# Nanobody substitutions against a bacterial acetyltransferase

The target is a bacterial acetyltransferase: MLLQHFERTTTDRLLLRAVRENDLDAVFALHSDPTTNRFSRHGYMETLDDARRVMGLWLEDWARDGVGYWLVERLEAPGVVVGLGGLRHKELEGQRVLNLAYRFTPETRGSGYATEVSRVALALAARHLPHVPLVAIIHPENAASIRVAERLGMRLDRHITEDDIQNRVYVIG

The starting nanobody, numbered sequentially along its chain, is: QLQLVESGGGLVQAGGSMRLSCAASRNTFKYFVGWHRQAPGKQRELVAKILLTSQYYADSVKGRFTISRDNTKNTVYLQMNSLKVEDTAVYYCAAWEILEPYIYWGQGTQVTVSS

Structure prediction before any mutation:
Amino acid sequence: MLLQHFERTTTDRLLLRAVRENDLDAVFALHSDPTTNRFSRHGYMETLDDARRVMGLWLEDWARDGVGYWLVERLEAPGVVVGLGGLRHKELEGQRVLNLAYRFTPETRGSGYATEVSRVALALAARHLPHVPLVAIIHPENAASIRVAERLGMRLDRHITEDDIQNRVYVIG
Amino acid sequence: QLQLVESGGGLVQAGGSMRLSCAASRNTFKYFVGWHRQAPGKQRELVAKILLTSQYYADSVKGRFTISRDNTKNTVYLQMNSLKVEDTAVYYCAAWEILEPYIYWGQGTQVTVSS
């Protein structure tokens, strides 16, 4: 089952685990700060009820697909969530893809955690879902995320234009 | 591709009512769907949004506007009551997911509130 391979894993510094119902406050805290959402124009949660509903959808992703977003903790500080990220199945321009995304607290940015989590995600996808194209969709001004994609060896494949914003689509291969 | 088409805009007297519709090309159940507006010379602002049954309203429209969803028609509505001249704007339907930088936008519909 895909779930056994994806639901819980570690890196040198991080615990990556499937989101759970009792993570509501952490999910809300991570997504309610506009400074963590600069490049997602409506990517923050206004209310705790927003967080509950979105988390319900993420829990359904795990139940349906055996893969989804992880919550991220540092191994040195168990129980303290520092980020969220991983892979979700989605349709992009009529094709099924695995979409790589992540979000980390401002205090932990610059620690290389996004790259570390993404490397695990890419490795697990290559092993267990090798026929599903993997993408990252990144705002053109989000230099940090562009550097992460480049560091992962992803290449810029195309753009999705939205209100004159040329969002970058990075792919593996 | 998810496509959104707005309708229902036009001219209305202050104090009047109007209902906007946003028809989607496919199911938007898992998306935030919202209405944004842009008055001349101003930035586009979120007016209302819905995810499943959870609703949010900007303070400027709270109590006057109601957002609702009909999943059988893939349509989201904005009921606007007690309209004011300052509600004059182009209204855009939008759909998005958390963590995605990409927003699906409609073409916009003009709402003009005359005094």

All structures and binding outcomes here are computed predictions, and none is measured in an assay.

## 1. L99F

Before L99F goes on the order sheet, is it expected to hurt binding?

Yes, predicted binding suffers, and the starting design remains the reference, the best design so far. In the binder's CDR3 loop, L99 rests against target Y69, A101 and R103. With phenylalanine there, the nanobody cannot be placed reliably. The site probably fits a branched aliphatic side chain better than a broad, rigid ring.

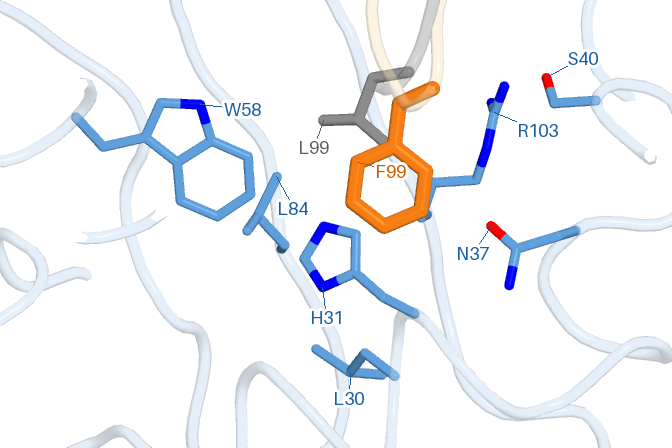
L99F, with the old side chain in gray, the new one in orange, and target residues including H31, W58 and R103 in blue. Only one of the repeated predictions is pictured each time, with dashes for its possible hydrogen bonds; the text counts only contacts that most of the models share.

## 2. T53D

Is binding better after T53D, or not?

It is predicted to be better. Binder T53, in CDR2, only grazes target R53, whereas aspartate forms a salt bridge with it. Pairing a negative charge with that arginine likely explains the gain. Elsewhere, binder L52 reaches target L57, binder P101 meets target H139, and binder W105 hydrogen-bonds to target D163. T53D is carried forward in the new reference.

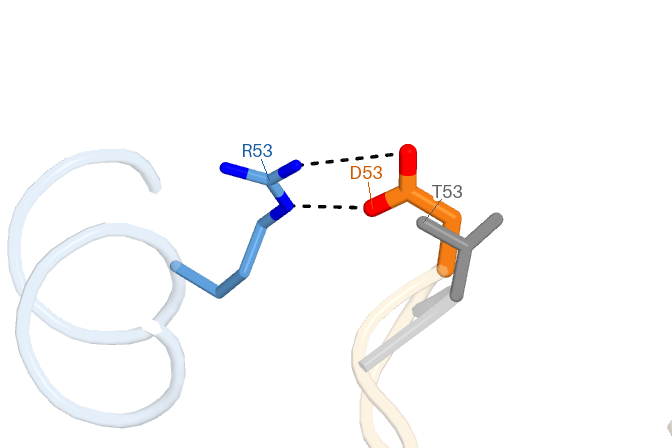
T53D beside target R53.

## 3. L51Y and S54N

What do L51Y and S54N together do to binding?

They severely impair predicted binding, so the reference stands. In its CDR2, L51 lies against target R53 and V54, while S54 hydrogen-bonds to target D49 and D50. The candidate yields no dependable complex. Both replacements are larger and may crowd a closely fitted loop, but their effects cannot be separated.

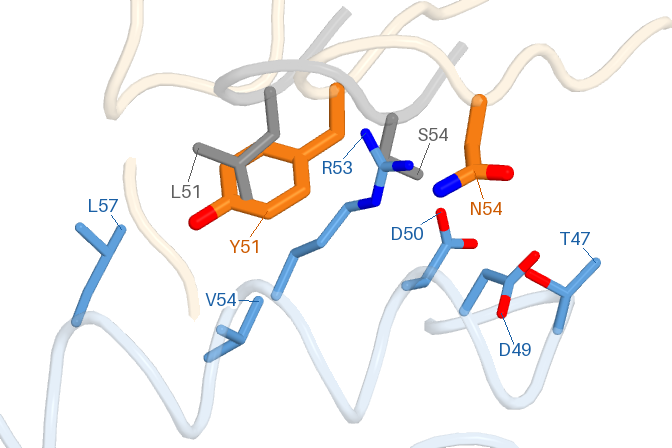
L51Y and S54N with target D49, D50, R53 and V54.

## 4. F32H and K49H

Is it true that F32H with K49H would impair recognition of the target?

True, modelled recognition is far poorer, and neither is kept. In the reference, F32 of CDR1 covers target D50 and V54, and K49 of CDR2 forms salt bridges with target E46 and D50. No trustworthy binding arrangement emerges for the candidate. Histidine is more polar than phenylalanine and, unlike lysine, mostly uncharged, so weaker packing, lost charge pairing or both could be responsible.

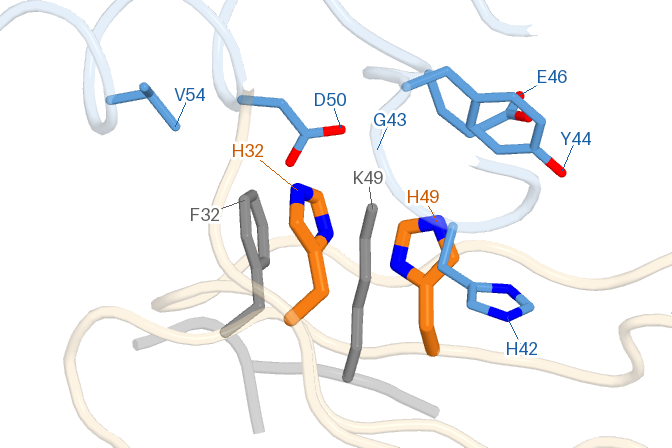
F32H and K49H with target E46, D50 and V54.

## 5. E100D and I103V

Would ordering the binder with E100D and I103V cost it any binding?

No, the pair is predicted to help, and both substitutions enter the reference. In CDR3, D100 keeps the salt bridge to target K90 and the backbone hydrogen bond to target S40, but loses glutamate's hydrogen bond to target N99. Binder V103 still touches target H42 and bonds through its backbone to target E162, without isoleucine's packing against that residue.

Shorter side chains of the same chemistry may seat the loop more comfortably. The contacts do not explain the gain, however, and neither substitution can claim it alone.

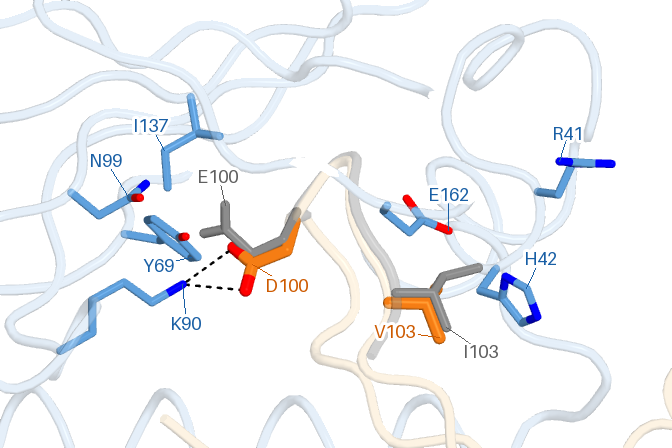
E100D and I103V with target H42, K90, N99 and E162.

## 6. L52Y and S54K

Does the nanobody bind better after L52Y and S54K?

No, predicted binding is much worse, and the pair is dropped. In the reference CDR2, L52 leans on target R53 and L57, while S54 touches target D49 and hydrogen-bonds to target D50. The candidate's position on the target is unresolved. Although lysine would complement those aspartates in charge, it may be too long for the space, and the tyrosine ring could also interfere.

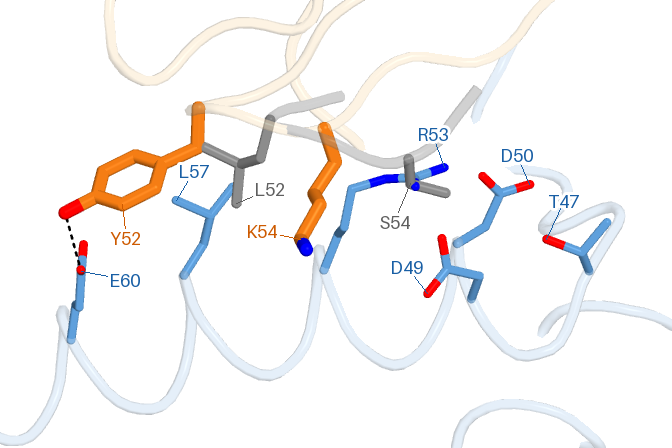
L52Y and S54K with target D49, D50, R53 and L57.

## 7. P101L

How does P101L affect binding?

It greatly weakens computed binding, so proline stays. P101, in CDR3, sits against target I137. Leucine keeps that contact and extends to target S40, I138, H139 and N167.

The interface also shifts elsewhere. Among other changes, binder R26 gains a salt bridge to target E91, binder E97 loses one to target K90, and binder V103 loses its backbone hydrogen bond to target E162. Proline restricts the backbone, and the loop shape it supports may matter more than added contact.

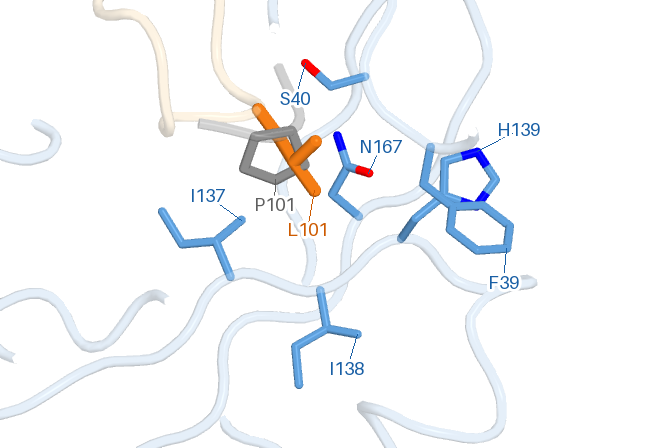
P101L with target S40, I137, I138, H139 and N167.

## 8. Y102Q and V103K

Y102Q with V103K would impair recognition: true or false?

True, predicted recognition falls sharply, and the reference is unchanged. In its CDR3, Y102 hydrogen-bonds to target K90 and lies along target I137 and E162, while V103 contacts target H42. The candidate has no reliable bound structure. Putting polar or charged groups in place of these packing surfaces plausibly makes them harder to bury, though either substitution could dominate.

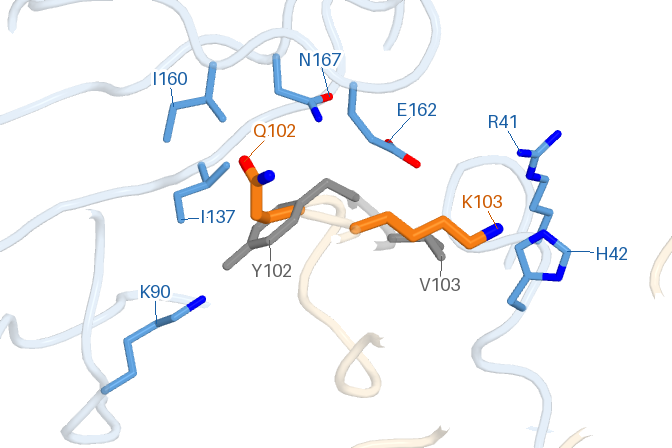
Y102Q and V103K with target H42, K90, I137 and E162.

## 9. P101F

Before P101F is ordered, should we expect it to hurt binding?

Yes, modelled binding suffers badly, and proline is retained. Phenylalanine preserves this CDR3 position's contact with target I137 and adds target I138, so the contacts alone do not account for the loss. As with leucine, a larger hydrophobic group seems a poor exchange for proline's compact, constrained ring.

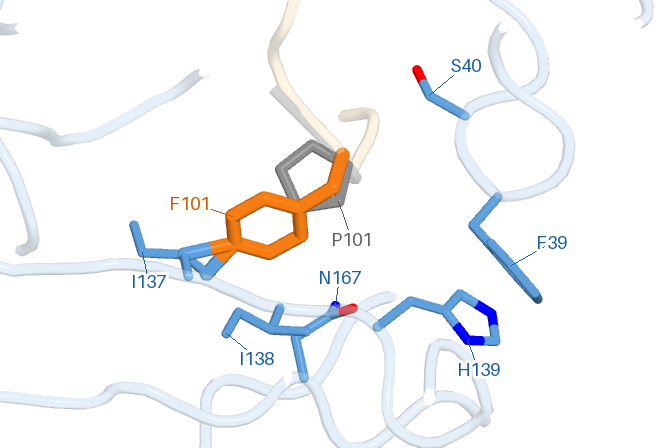
P101F with target F39, I137, I138 and H139.

## 10. K49Y

Is binding stronger with K49Y, or not?

It is predicted to be weaker, so CDR2 keeps its lysine. Tyrosine touches target E46 and D50 and hydrogen-bonds to the latter, but lysine's salt bridges to both are gone. Binder V103 also loses its backbone hydrogen bond to target E162. This acidic patch appears to prefer a positive charge, consistent with the candidate containing K49H.

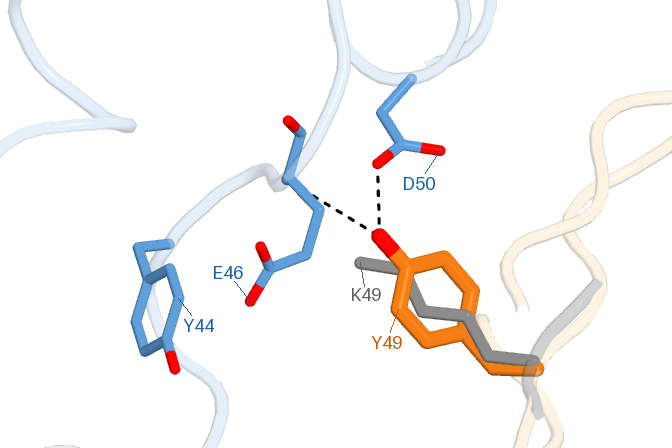
K49Y with target Y44, E46 and D50.

## 11. L99Q

What happens to binding with L99Q?

Predicted binding drops steeply, and the substitution is set aside. Leucine at this CDR3 position nestles against target Y69, A101 and R103, whereas the glutamine version cannot be positioned with confidence. Glutamine is similar in size, but its amide is costly to bury without hydrogen-bond partners. Together with L99F, this suggests that the site selects for both nonpolar character and shape.

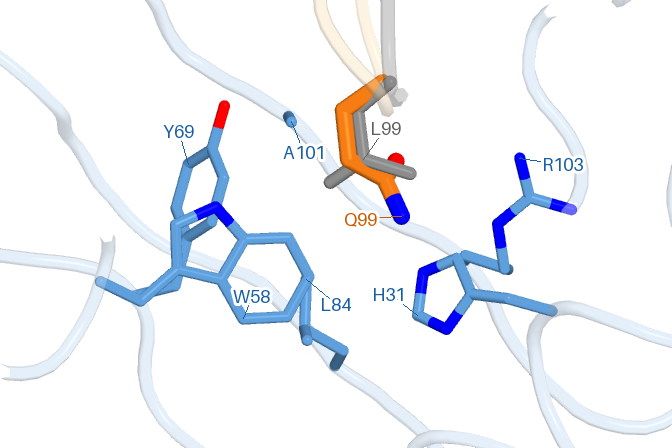
L99Q with target Y69, A101 and R103.

## 12. S54E

Is it fair to say that S54E would impair recognition?

Yes, computed recognition is heavily impaired, and serine stays. Binder S54 sits against target D49 and hydrogen-bonds to target D50. With glutamate, no convincing complex is obtained. Repulsion from the aspartates is a likely contributor. Asparagine and lysine also fare poorly here, albeit alongside other substitutions, so limited room may be the shared problem.

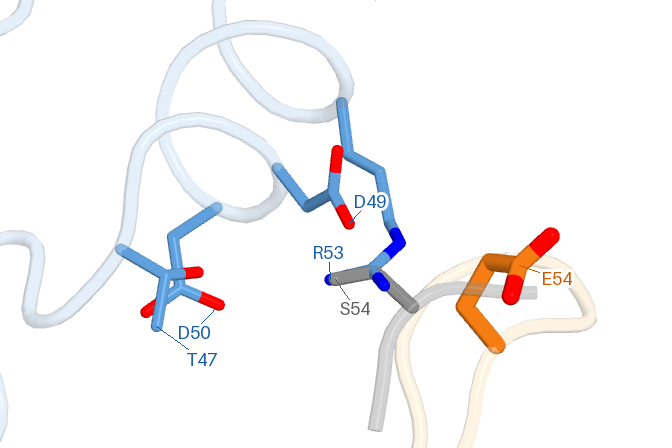
S54E with target T47, D49, D50 and R53.

## 13. V103L

If V103L goes into the order, does binding suffer?

Yes, the predicted loss is large, and the reference keeps valine. Binder V103 touches target H42 and makes a backbone hydrogen bond to target E162. Leucine leaves the binding mode uncertain. Valine and the original isoleucine both branch at the first side-chain carbon, while leucine branches farther out, which may suit the backbone or the available space less well.

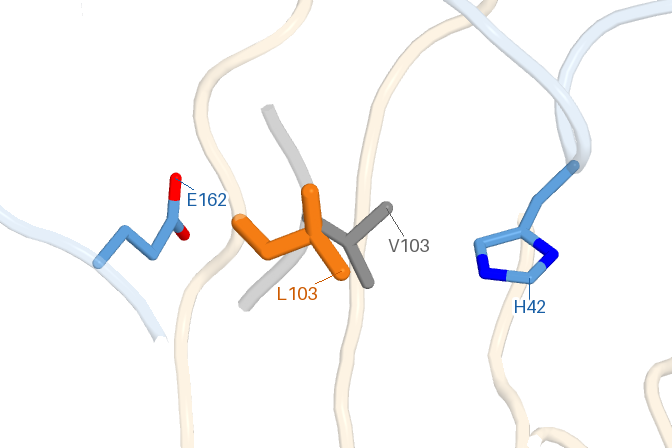
V103L with target H42 and E162.

## 14. W96S

Does W96S improve binding, or not?

It does not: modelled binding is far worse, and tryptophan remains. W96, in CDR3, presses against target H42 and hydrogen-bonds to that residue's backbone. The serine candidate has no well-defined placement. Serine is probably too small to supply either the indole ring's broad surface or a hydrogen bond at the same distance.

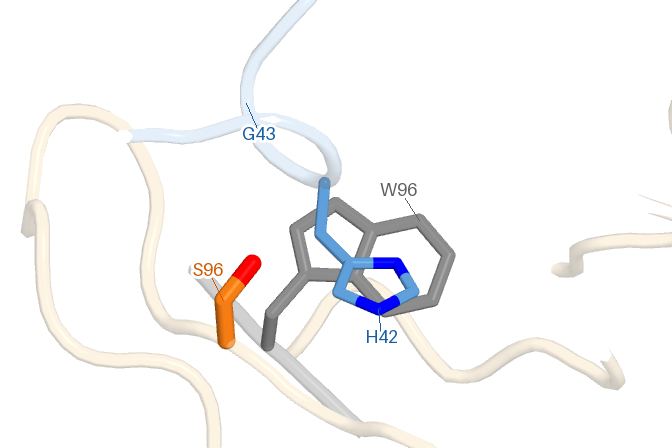
W96S with target H42 and G43.

## 15. I98F and D100N

What effect do I98F and D100N have on binding?

Together they reduce predicted binding, and neither is adopted. In CDR3, I98 contacts target G43, Y44, M45 and W58, and phenylalanine adds target H31 and V54. Binder N100, however, merely brushes target K90 and I137, without aspartate's salt bridge to target K90 or its backbone hydrogen bond to target S40.

Other losses include the salt bridge from binder E97 to target R88 and the hydrogen bond from binder S54 to target D50. Lost polar interactions may outweigh the extra packing, but neither substitution is tested alone.

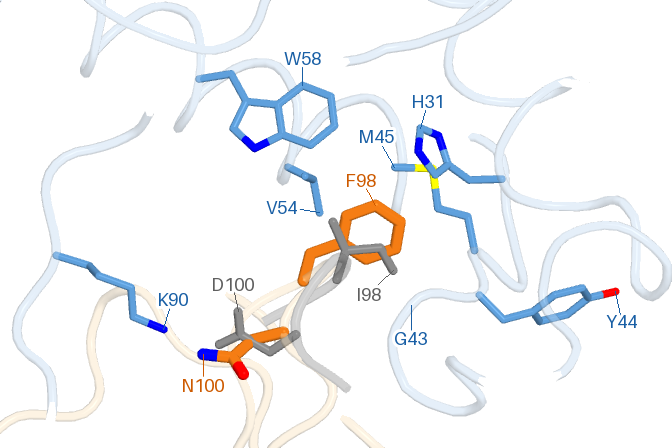
I98F and D100N with target H31, M45, W58 and K90.

## 16. D53Y and Y56H

D53Y with Y56H would impair recognition: does that claim hold?

It holds, as predicted recognition declines, and the reference stands. In CDR2, Y53 only skims target R53, where aspartate makes a salt bridge. Binder H56 maintains tyrosine's contact with target E46 and adds a hydrogen bond, while binder S54 loses its bond to target D50. Given the T53D result, the missing salt bridge is a plausible cause, although the part played by Y56H is unknown.

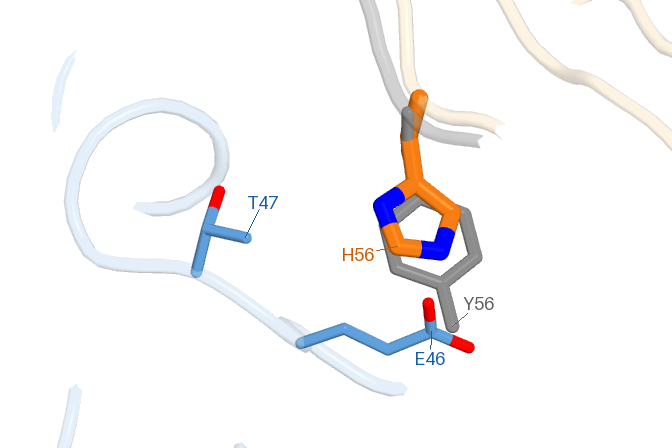
Y56H with target E46 and T47.

## 17. Y102L

Is binding any better after Y102L?

Yes, it is predicted to improve, and this candidate becomes the reference. Tyrosine at this CDR3 position hydrogen-bonds to target K90 and contacts target I137 and E162. Leucine instead settles against target I137, I160 and N167, and may fit the isoleucines' nonpolar surface better.

Elsewhere, binder L51 gains contact with target L57, binder W105 trades its interactions with target E162 for packing against target D163, and binder V103 loses its backbone bond to target E162. That bond therefore appears dispensable.

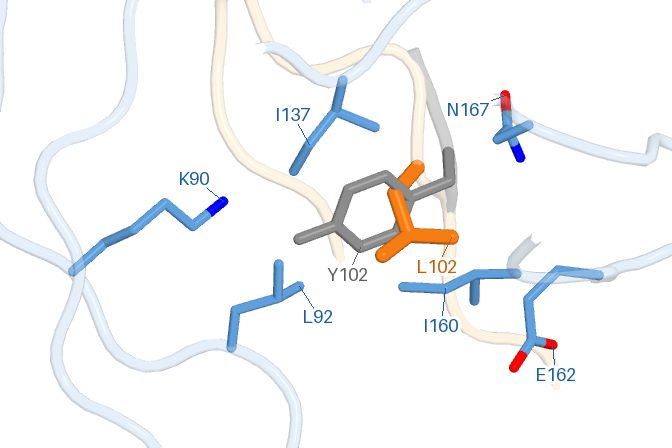
Y102L with target K90, I137, I160, E162 and N167.

## 18. S54E and L99F

Would adding S54E and L99F to the order harm binding?

Yes, predicted binding suffers greatly, and neither is kept. In the reference, binder S54 contacts target D49 and D50, and binder L99 lies against target Y69 and R103. The candidate gives no credible bound arrangement. Each substitution is unfavorable alone in an earlier reference, so repulsion or crowding in CDR2 and a poor fit in CDR3 may both contribute.

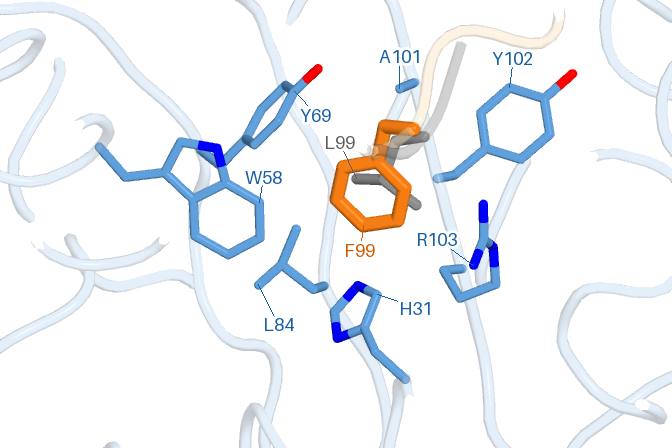
L99F with target W58, Y69, A101 and R103.

## The best design and what the target wants

The best design carries T53D, E100D, Y102L and I103V. It is predicted to bind far better than the start, and its interface is modelled with confidence.

Its sequence is: QLQLVESGGGLVQAGGSMRLSCAASRNTFKYFVGWHRQAPGKQRELVAKILLDSQYYADSVKGRFTISRDNTKNTVYLQMNSLKVEDTAVYYCAAWEILDPLVYWGQGTQVTVSS

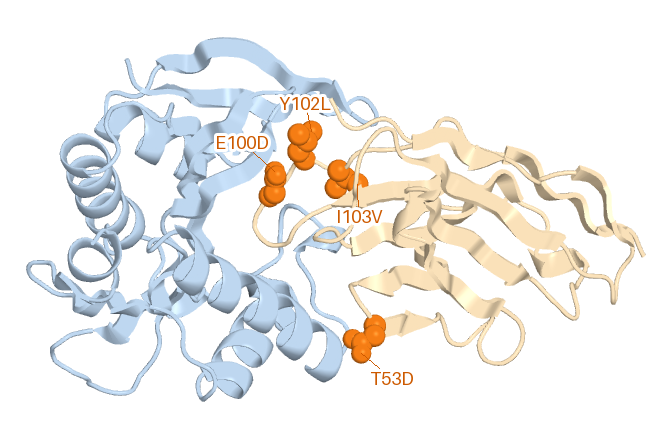
The whole final complex, with the target in pale blue, the binder in pale orange, and side chains that differ from the start as orange spheres.

In CDR2, the predictions favor complementary charges: lysine at 49 for target E46 and D50, and aspartate at 53 for target R53. They also favor a small serine at 54, beside target D49 and D50. Binder F32, L51 and L52 supply nearby packing, though they are varied only in paired substitutions.

In CDR3, the predictions favor closely fitted nonpolar shapes: tryptophan at 96 and valine at 103 against target H42, leucine at 99 against target Y69 and R103, and proline at 101 and leucine at 102 around target I137. Binder I98 adds packing near target M45 and W58, while the binder's acidic E97 and D100 pair with the target's basic R88 and K90 patch.

The predictions argue against removing charge at binder positions 49, 53 and probably 100, enlarging 54, shrinking 96, or replacing P101 with a bulky residue. Even L99F and V103L lower predicted binding, so a side chain's shape deserves as much care as its hydrophobicity.